Antibody recognition of a bacterial multiubiquitin domain-containing protein

The surface covered by this antibody Fv is built from several strands and adjoining loops of its target, a bacterial multiubiquitin domain-containing protein. Small hydrophobic patches lie among polar side chains, many of them acidic. All structures here are computed, and every change in binding is likewise a prediction rather than a measurement.

The target, possibly a single domain of the full protein: MAKDEYIIAVNATEYTLENETVTYEQVVKLAYPDAEIGGNNTFAVTFEHAKEPKQGTLAEGGSVQVKKRNTEFDVVPANRA

The starting design: VH: QVQLQQSGADLVRPGASVKLSCTASGFTFTSLLLHWVKQRPEQGLEWIGRILLDSGISKYAPKFQDKATLTADTSSNTAYLQLSSLTSEDTAVYYCGRLAKGGSWGQGTTLTVSS VL: DIVMTQSQKLMSTSVGDRVSITCKASQIVVINVAWYQQKPGQSPKPLIYLASRRQTGVPDRFTGSGSGTDFTLTINNVQSDDLADYFCLQYLIYPYTFGAGTKLELK

Backbone model:
């Protein structure tokens, strides 16, 4: 049975996903596999070339509908004092 | 594993333009994120930019914004680096590659800019 | 731009030794550092990504460590095949930047 493939870029690297919906947690774990999410562990996540909205900021608890190709994410740990 | 084959060495005159190629092979024709890097003996390695092969969407280091143009042809799985207004500073080896996880690099293309 | 400083340009060693190659970032890059090996006439070969994760096929005598600004590539039990130039790369903030390299040679 053929499955859908969604290829996204996260920072310097491409990844293949099976679902069109990509969560904040999923993309953070792709960028930083050992990350613990929650509390003071926050990440700035921006995206481009998604479905709708086409670009923006992905907040904790949020998700983005990605295209089969071309959707890009940049993930940077949030600045903490 | 993705294999990257780059175009052969080139000798060009100042003021010209050149288009270097990088062809991906070895398995699927999925979207690849390809990076371009310039290497000179005294200046080391410099990141030029990167392109999503399938869409042609690209990003550039500011230093190369007006020098380099990245393009792609999805039908041939080929990425291109075009360099314009060539000077002796453009004499270098140019690599295409995948960075970070699962990285691999092409064999490099030597460009010589000489009068 | 983030400057990646490899303070030692040349290191002499002997087969069987342990060697540590350092790389210091001018700003915090968290763990977004990669290491590459390059031999004369060859393209760079990927060794490490995310500061400490080995690429597939890289021998376990190569280890990466560090976070923030200070990073180290350690080669245990150096072999003659390990004689090469070694470069670090930060890939957190555009433009991505490389260290100037450390050449490892036999004593």
């Amino acid at each position: 049975m053929a499955k859908d493939e969604y290829i996204i870029a996260v920072n310097a690297t491409e990844y293949t996903l099976e679902n069109e919906t990509v969560t904040y947690e999923q993309v953070v774990k792709l960028a930083y596999p050992d990350a613990e999410i929650g509390g003071n562990n926050t990440f700035a996540v921006t995206f481009e070339h998604a479905k709708e909205p086409k670009q923006g900021t992905l907040a904790e608890g949020g998700s983005v509908q990605v295209k089969k190709r071309n959707t890009e994410f940049d993930v940077v740990p949030a600045n903490r004092a | 594993q993705v294999q990257l084959q780059q175009s052969g060495a080139d000798l060009v005159r100042p003021g010209a333009s050149v288009k270097l190629s990088c062809t991906a092979s070895g398995f699927t024709f999925t979207s690849l994120l390809l990076h371009w890097v310039k290497q000179r003996p005294e200046q080391g390695l410099e990141w030029i930019g990167r392109i999503l092969l399938d869409s042609g969407i690209s990003k550039y280091a500011p230093k190369f914004q007006d020098k380099a143009t990245l393009t792609a042809d999805t039908s041939s799985n080929t990425a291109y680096l075009q360099l314009s207004s060539l000077t002796s500073e453009d004499t270098a080896v140019y690599y295409c590659g995948r960075l970070a996880k699962g990285g691999s690099w092409g064999q490099g293309t030597t460009l010589t800019v000489s009068s | 731009d983030i400057v990646m400083t490899q303070s030692q340009k040349l290191m002499s060693t002997s087969v069987g030794d342990r060697v540590s190659i350092t790389c210091k970032a001018s700003q915090i890059v968290v763990i977004n550092v990669a290491w590459y090996q390059q031999k004369p006439g060859q393209s760079p070969k990927p060794l490490i990504y995310l500061a400490s994760r080995r690429q597939t096929g890289v021998p376990d005598r190569f280890t990466g460590s560090g976070s923030g600004t200070d990073f180290t590539l350690t080669i245990n039990n150096v072999q003659s095949d390990d004689l090469a130039d070694y470069f670090c790369l930060q890939y957190l903030i555009y433009p991505y930047t490389f260290g100037a390299g450390t050449k490892l040679e036999l004593k």

Binder residues are marked HC for the heavy chain or LC for the light chain, and unmarked residues belong to the target. Numbering runs sequentially along each chain.

At the outset, HC Leu33, HC His35, LC Tyr91 and LC Tyr96 gather around Ala12. The second heavy-chain loop covers Arg69, Asn70 and Glu72, while the light chain lies against Tyr32, Pro33, Val76 and Pro77. Salt bridges join HC Arg50 to Glu72, HC Lys59 to Glu48, HC Arg98 to Glu14 and LC Arg53 to Asp34. Each variant is built on, and compared with, the working design, meaning the best so far.

LC Ile93Phe leaves the modelled interaction about as strong as before. The isoleucine has no stable contact with the target, whereas the phenylalanine rests against Val76. This hydrophobic pairing is apparently too modest to matter alone, and the starting design stays.

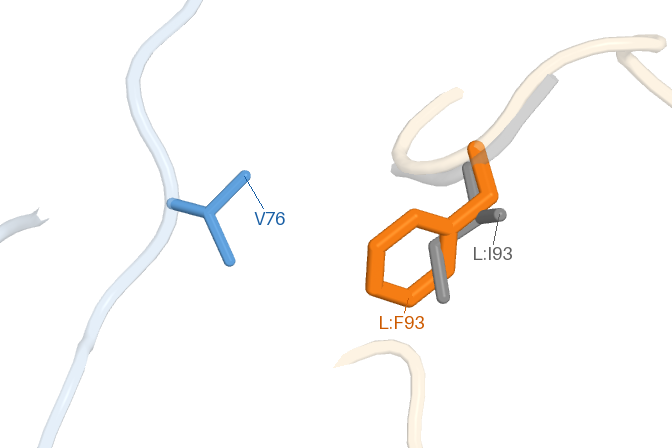
LC Ile93Phe beside Val76, with the old side chain in gray, the new one in orange and the target in blue. Dashes in these pictures mark polar contacts in a single prediction; the text goes by what most predictions agree on, which may be fewer bonds.

With HC Leu32Pro/LC Tyr91His/LC Ile93Phe, the modelled interaction gets stronger. HC Leu32 only grazes Glu14, but the proline packs against both Glu14 and Ile7. LC His91 keeps the tyrosine's contact with Ala12 and adds a hydrogen bond to the Asn11 backbone, and LC Phe93 again meets Val76. Nearby, HC Ser31 trades its Ile7 contact for a hydrogen bond to Glu14, and HC His35 loses its bond to the Ala12 backbone. Since the phenylalanine did little alone, the other two mutations are the likelier contributors, though this variant cannot separate them. All three enter the working design.

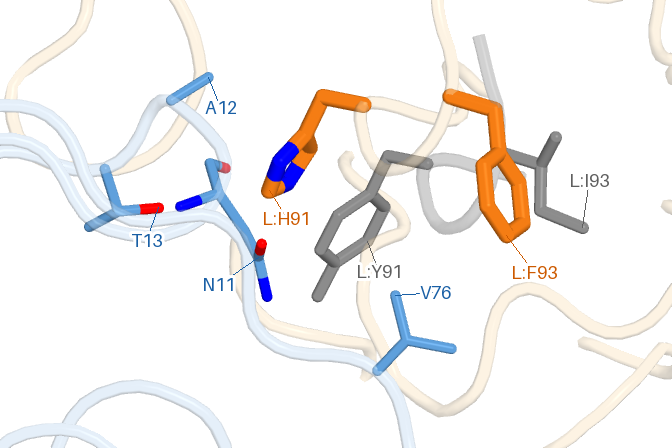
LC Tyr91His and LC Ile93Phe with Asn11, Ala12, Thr13 and Val76.

HC Ser55Asp makes no appreciable difference to the score and is set aside. Serine and aspartate both form a hydrogen bond with Asn70, so the added charge seems to bring nothing that the hydroxyl does not already supply.

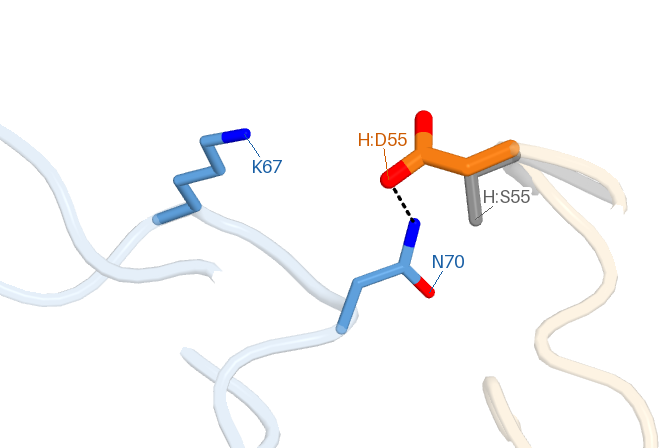
HC Ser55Asp with Lys67 and Asn70.

The HC Leu52Trp variant is superior by the score. Where the leucine packs only against Glu72, the tryptophan spreads across Ile7, Ile8, Ala9, Arg69 and Asn70 and also forms a hydrogen bond with Glu72. An indole offers a broad nonpolar face and a hydrogen-bond donor, which plausibly suits a hydrophobic strand bordered by a carboxylate. Although the LC Phe93 contact with Val76 and a backbone bond between HC Thr30 and Arg69 lapse, the tryptophan is carried forward.

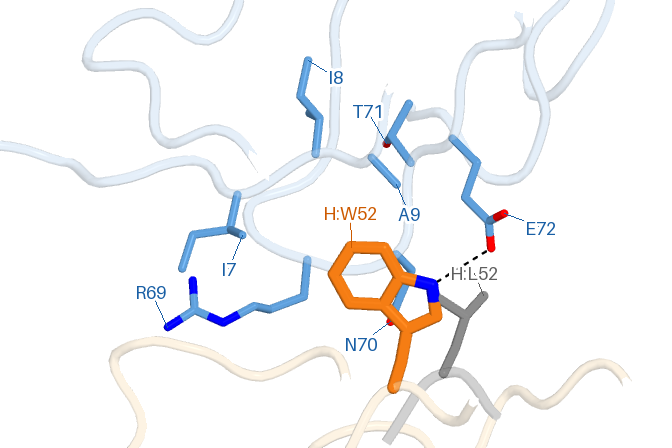
HC Leu52Trp with Ile7, Ile8, Ala9, Arg69, Asn70 and Glu72.

LC Tyr94Arg strengthens the modelled interaction. The tyrosine has no lasting partner, while the arginine forms a salt bridge with Asp74, and neighbouring LC Phe93 returns to Val76. The gain probably comes from placing a long, positively charged side chain within reach of an acid. The arginine joins the working design.

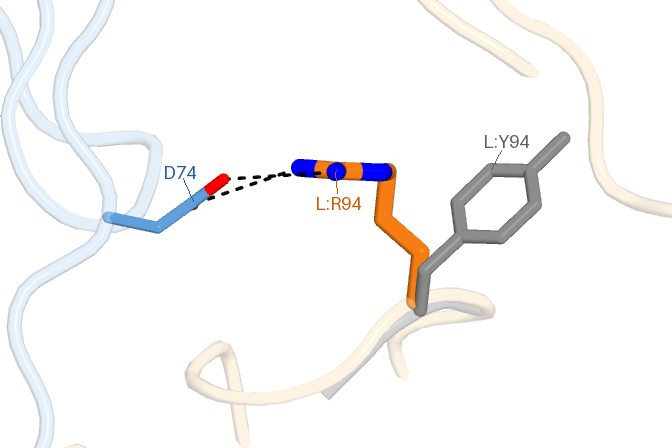
LC Tyr94Arg with Asp74.

After HC Ile57His, the score is essentially unchanged. Both side chains lie against His49 and Asn70, and the imidazole finds no hydrogen bond, suggesting that simple coverage suffices here. The isoleucine is retained.

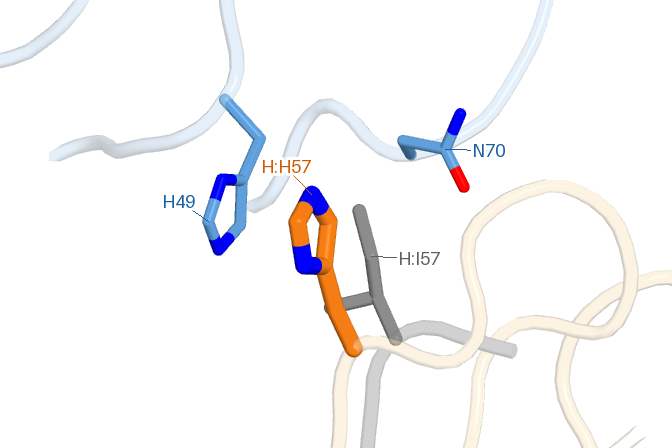
HC Ile57His with His49 and Asn70.

The combination HC Ser31Phe/LC Arg53Asn/LC Arg94Phe is inferior by the score and is dropped. HC Phe31 cannot reproduce the serine's hydrogen bond to Glu14. The shorter, neutral LC Asn53 gives up both the salt bridge to Asp34 and the packing on Pro33, and LC Phe94 loses the bridge to Asp74. HC Leu33 also loses its backbone bond to Glu14, and LC Leu50 leaves Pro33. HC Arg98 regains its bridge to Glu14, but the net loss of partners for the target's acids is a likely cause, with no single mutation isolated.

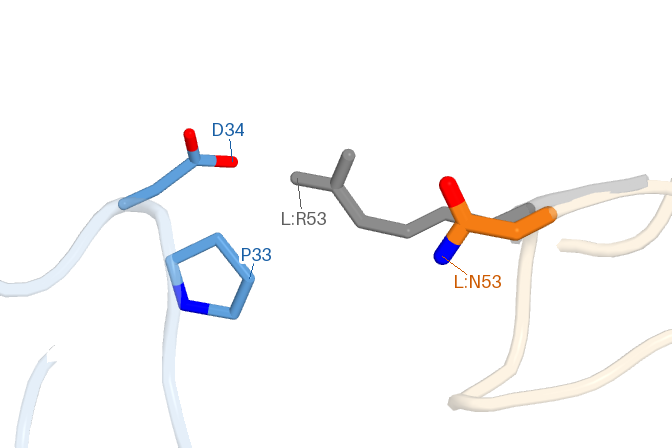
LC Arg53Asn with Pro33 and Asp34.

For LC Tyr96Ile, the modelled interaction holds roughly steady. The tyrosine packs against Ala12 and the smaller isoleucine merely brushes it, so this contact appears to contribute little. The working design keeps its tyrosine.

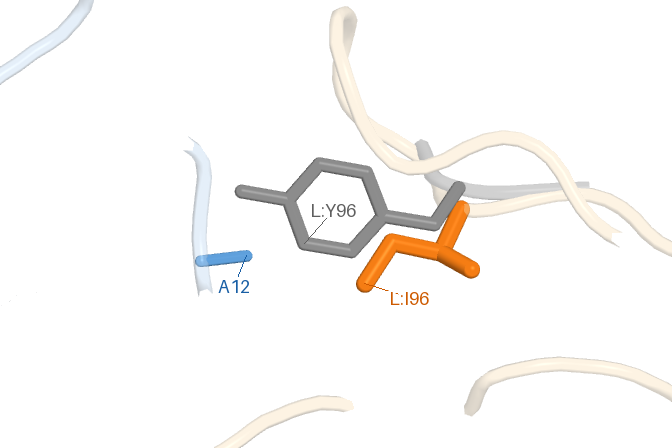
LC Tyr96Ile with Ala12.

HC Arg50Pro/HC Trp52Phe/HC Ser55Lys weakens the modelled interaction. The proline abolishes the arginine's salt bridge with Glu72. The phenylalanine, smaller than tryptophan and lacking a donor, touches Asn70 and Glu72 but loses the Glu72 hydrogen bond and the contacts with Ile7, Ile8, Ala9 and Arg69. The lysine gives up the serine's bond to Asn70. HC Lys59 now bridges to Glu72 and HC Asp54 bonds to Asn70, apparently without making up the deficit. Which mutation costs most is unresolved, and none is kept.

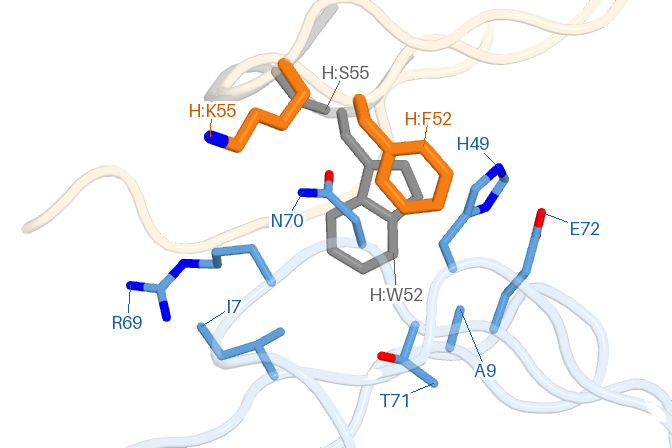
HC Trp52Phe and HC Ser55Lys with Ile7, Ala9, Arg69, Asn70 and Glu72.

HC Asp54Thr scores on a par with the working design, which stands. Threonine preserves the packing against Arg69 and adds a hydrogen bond to Asn70, while HC His35 recovers its bond to the Ala12 backbone. The contacts do not explain why these additions bring no benefit.

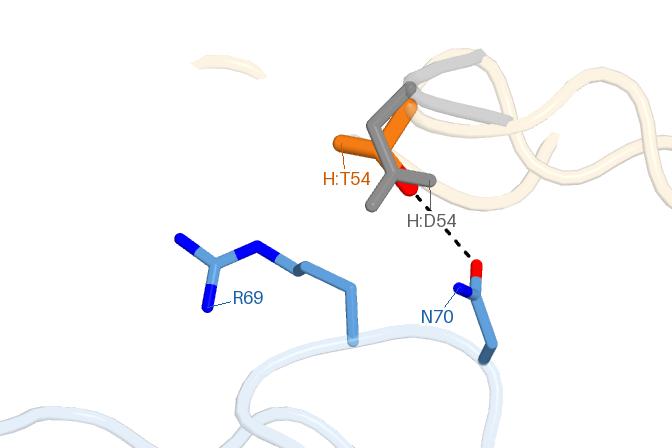
HC Asp54Thr with Arg69 and Asn70.

Little changes in the score with HC His35Gln, and the histidine stays. By this stage it only skims Ala12, as does the glutamine, so one loosely engaged polar residue replaces another. The bridge from HC Arg98 to Glu14 reappears without evident effect.

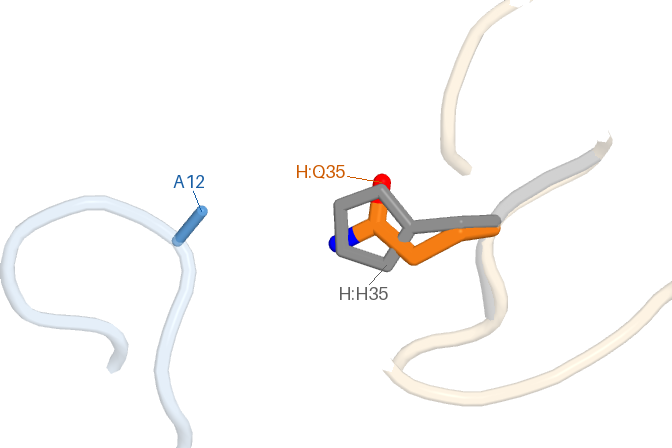
HC His35Gln with Ala12.

HC Thr30Arg leaves the modelled interaction neither stronger nor weaker, and is not adopted. The threonine has glancing contacts with Ile7 and Glu14, and the arginine with Glu5 and Glu14. Unlike LC Arg94, it forms no salt bridge, which suggests that merely placing a positive charge near acids is insufficient.

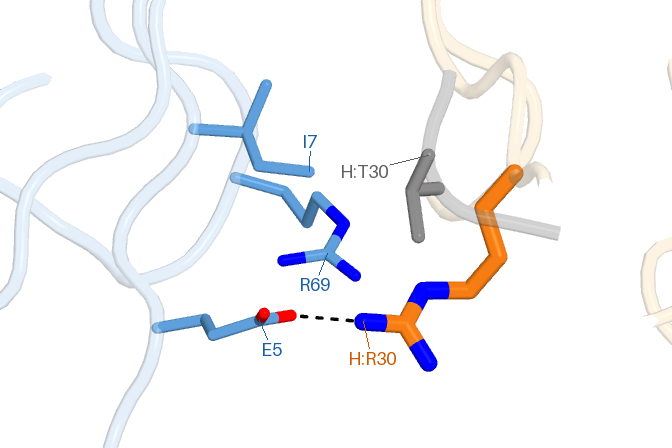
HC Thr30Arg with Glu5, Ile7 and Arg69.

Under the reversion HC Pro32Leu, the modelled interaction gets weaker. In the working design the proline sits against Ile7 and Arg69, whereas leucine makes only faint contact with Glu14. HC Trp52 also loses Arg69, although HC Ser31 picks it up. The compact ring may both fit this spot and hold the loop in a useful shape. This single mutation shows that the proline matters in the current background, and it remains.

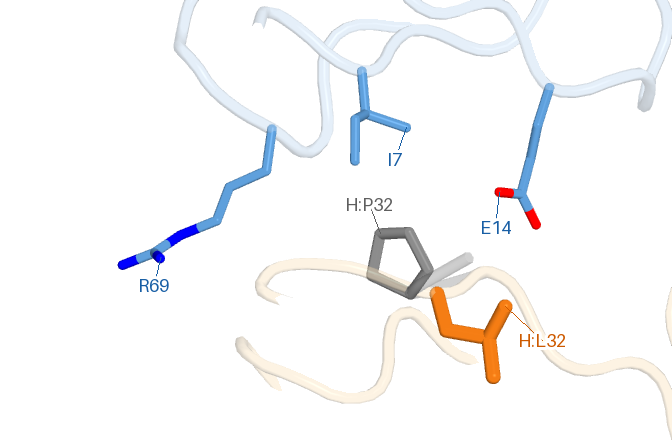
HC Pro32Leu with Ile7, Glu14 and Arg69.

The variant HC Ala100Ser/LC Ile31Leu/LC Asn32Thr proves inferior by the score. The first two mutations alter little, since HC Ser100 grazes Thr13 as the alanine does and LC Leu31 still packs on Tyr32. LC Thr32, however, loses the hydrogen bonds that the asparagine makes with Asn11 and Tyr32, and HC Lys101 parts from Thr13. Loss of the amide is the most plausible cause, though it is not tested alone. The working design is unchanged.

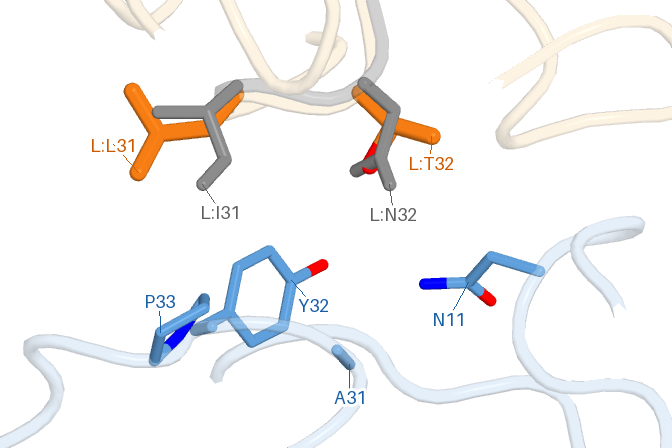
LC Ile31Leu and LC Asn32Thr with Asn11, Ala31, Tyr32 and Pro33.

With HC Ser31Tyr/HC Trp52Lys/LC Leu50Tyr, the modelled interaction becomes far weaker, and the variant is discarded. The complex cannot be placed reliably, so its new contacts are unknown. The mutations remove the serine that bonds to Glu14, the indole that covers Ile7 through Ala9, and the leucine against Pro33. A flexible, charged lysine is presumably a poor substitute for the indole, but either bulky tyrosine could also contribute.

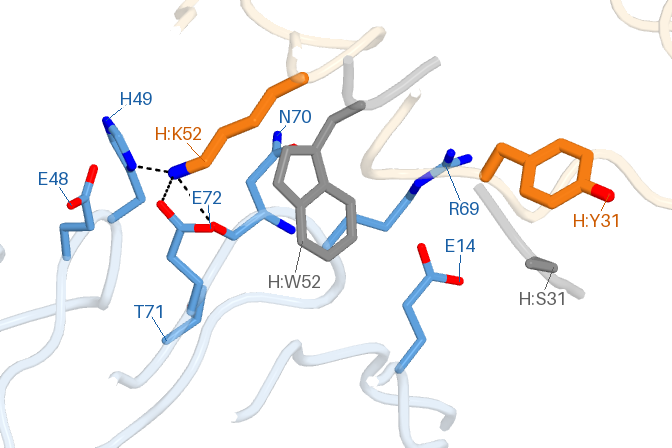
HC Trp52Lys and HC Ser31Tyr with Glu14, Arg69, Asn70 and Glu72.

HC Leu33Phe is about equal to the working design by the score and is not taken up. The leucine packs on Glu14 and bonds to it through the backbone, while the phenylalanine packs on Ala9 and Ala12 instead. HC His35 re-engages Ala12 and HC Arg98 bridges to Glu14, so gains and losses seem to balance.

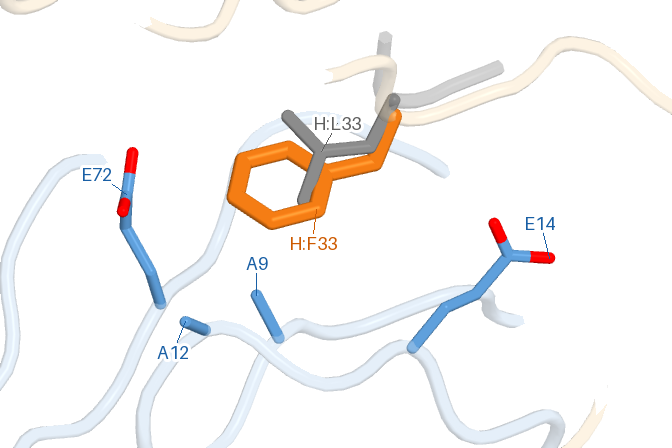
HC Leu33Phe with Ala9, Ala12, Glu14 and Glu72.

The best design overall therefore carries HC Leu32Pro/HC Leu52Trp/LC Tyr91His/LC Ile93Phe/LC Tyr94Arg. Its interface is predicted with confidence, and its modelled interaction is far stronger than that of the starting design.

The final sequence: VH: QVQLQQSGADLVRPGASVKLSCTASGFTFTSPLLHWVKQRPEQGLEWIGRIWLDSGISKYAPKFQDKATLTADTSSNTAYLQLSSLTSEDTAVYYCGRLAKGGSWGQGTTLTVSS VL: DIVMTQSQKLMSTSVGDRVSITCKASQIVVINVAWYQQKPGQSPKPLIYLASRRQTGVPDRFTGSGSGTDFTLTINNVQSDDLADYFCLQHLFRPYTFGAGTKLELK

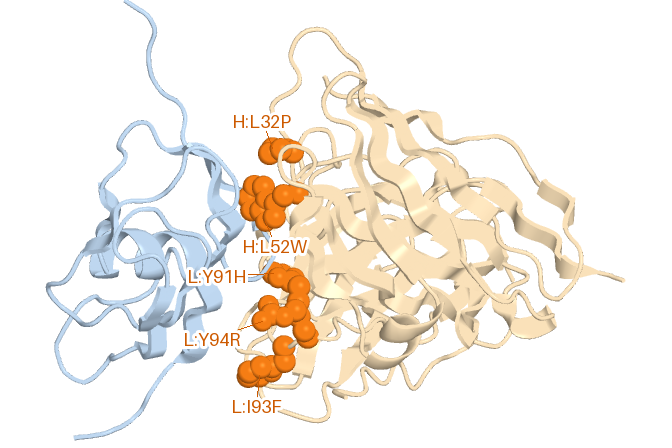
The final complex, with the target in pale blue, the binder in pale orange and side chains that differ from the start as orange spheres.

The predictions favor three features most clearly, each supported by a single mutation: tryptophan at HC 52 to cover Ile7 through Ala9 and bond to Glu72, proline at HC 32 against Ile7 and Arg69, and arginine at LC 94 to pair with Asp74. Less directly, from combined mutations, they favor arginines at HC 50 and LC 53 for Glu72 and Asp34, and well-placed hydrogen-bonding groups: serine at HC 31 for Glu14, histidine at LC 91 for the Asn11 backbone, and asparagine at LC 32 for Asn11 and Tyr32.

HC positions 30, 33, 35, 54, 55 and 57 and LC positions 93 and 96 each tolerate the substitution tested alone, without predicted gain. What the predictions disfavor is leucine in place of the proline, and combinations that replace the indole, strip partners from the target's acids or remove the asparagine's hydrogen bonds. On this evidence, the target is best met by close packing over its hydrophobic strand, together with positive charges that actually reach its carboxylates.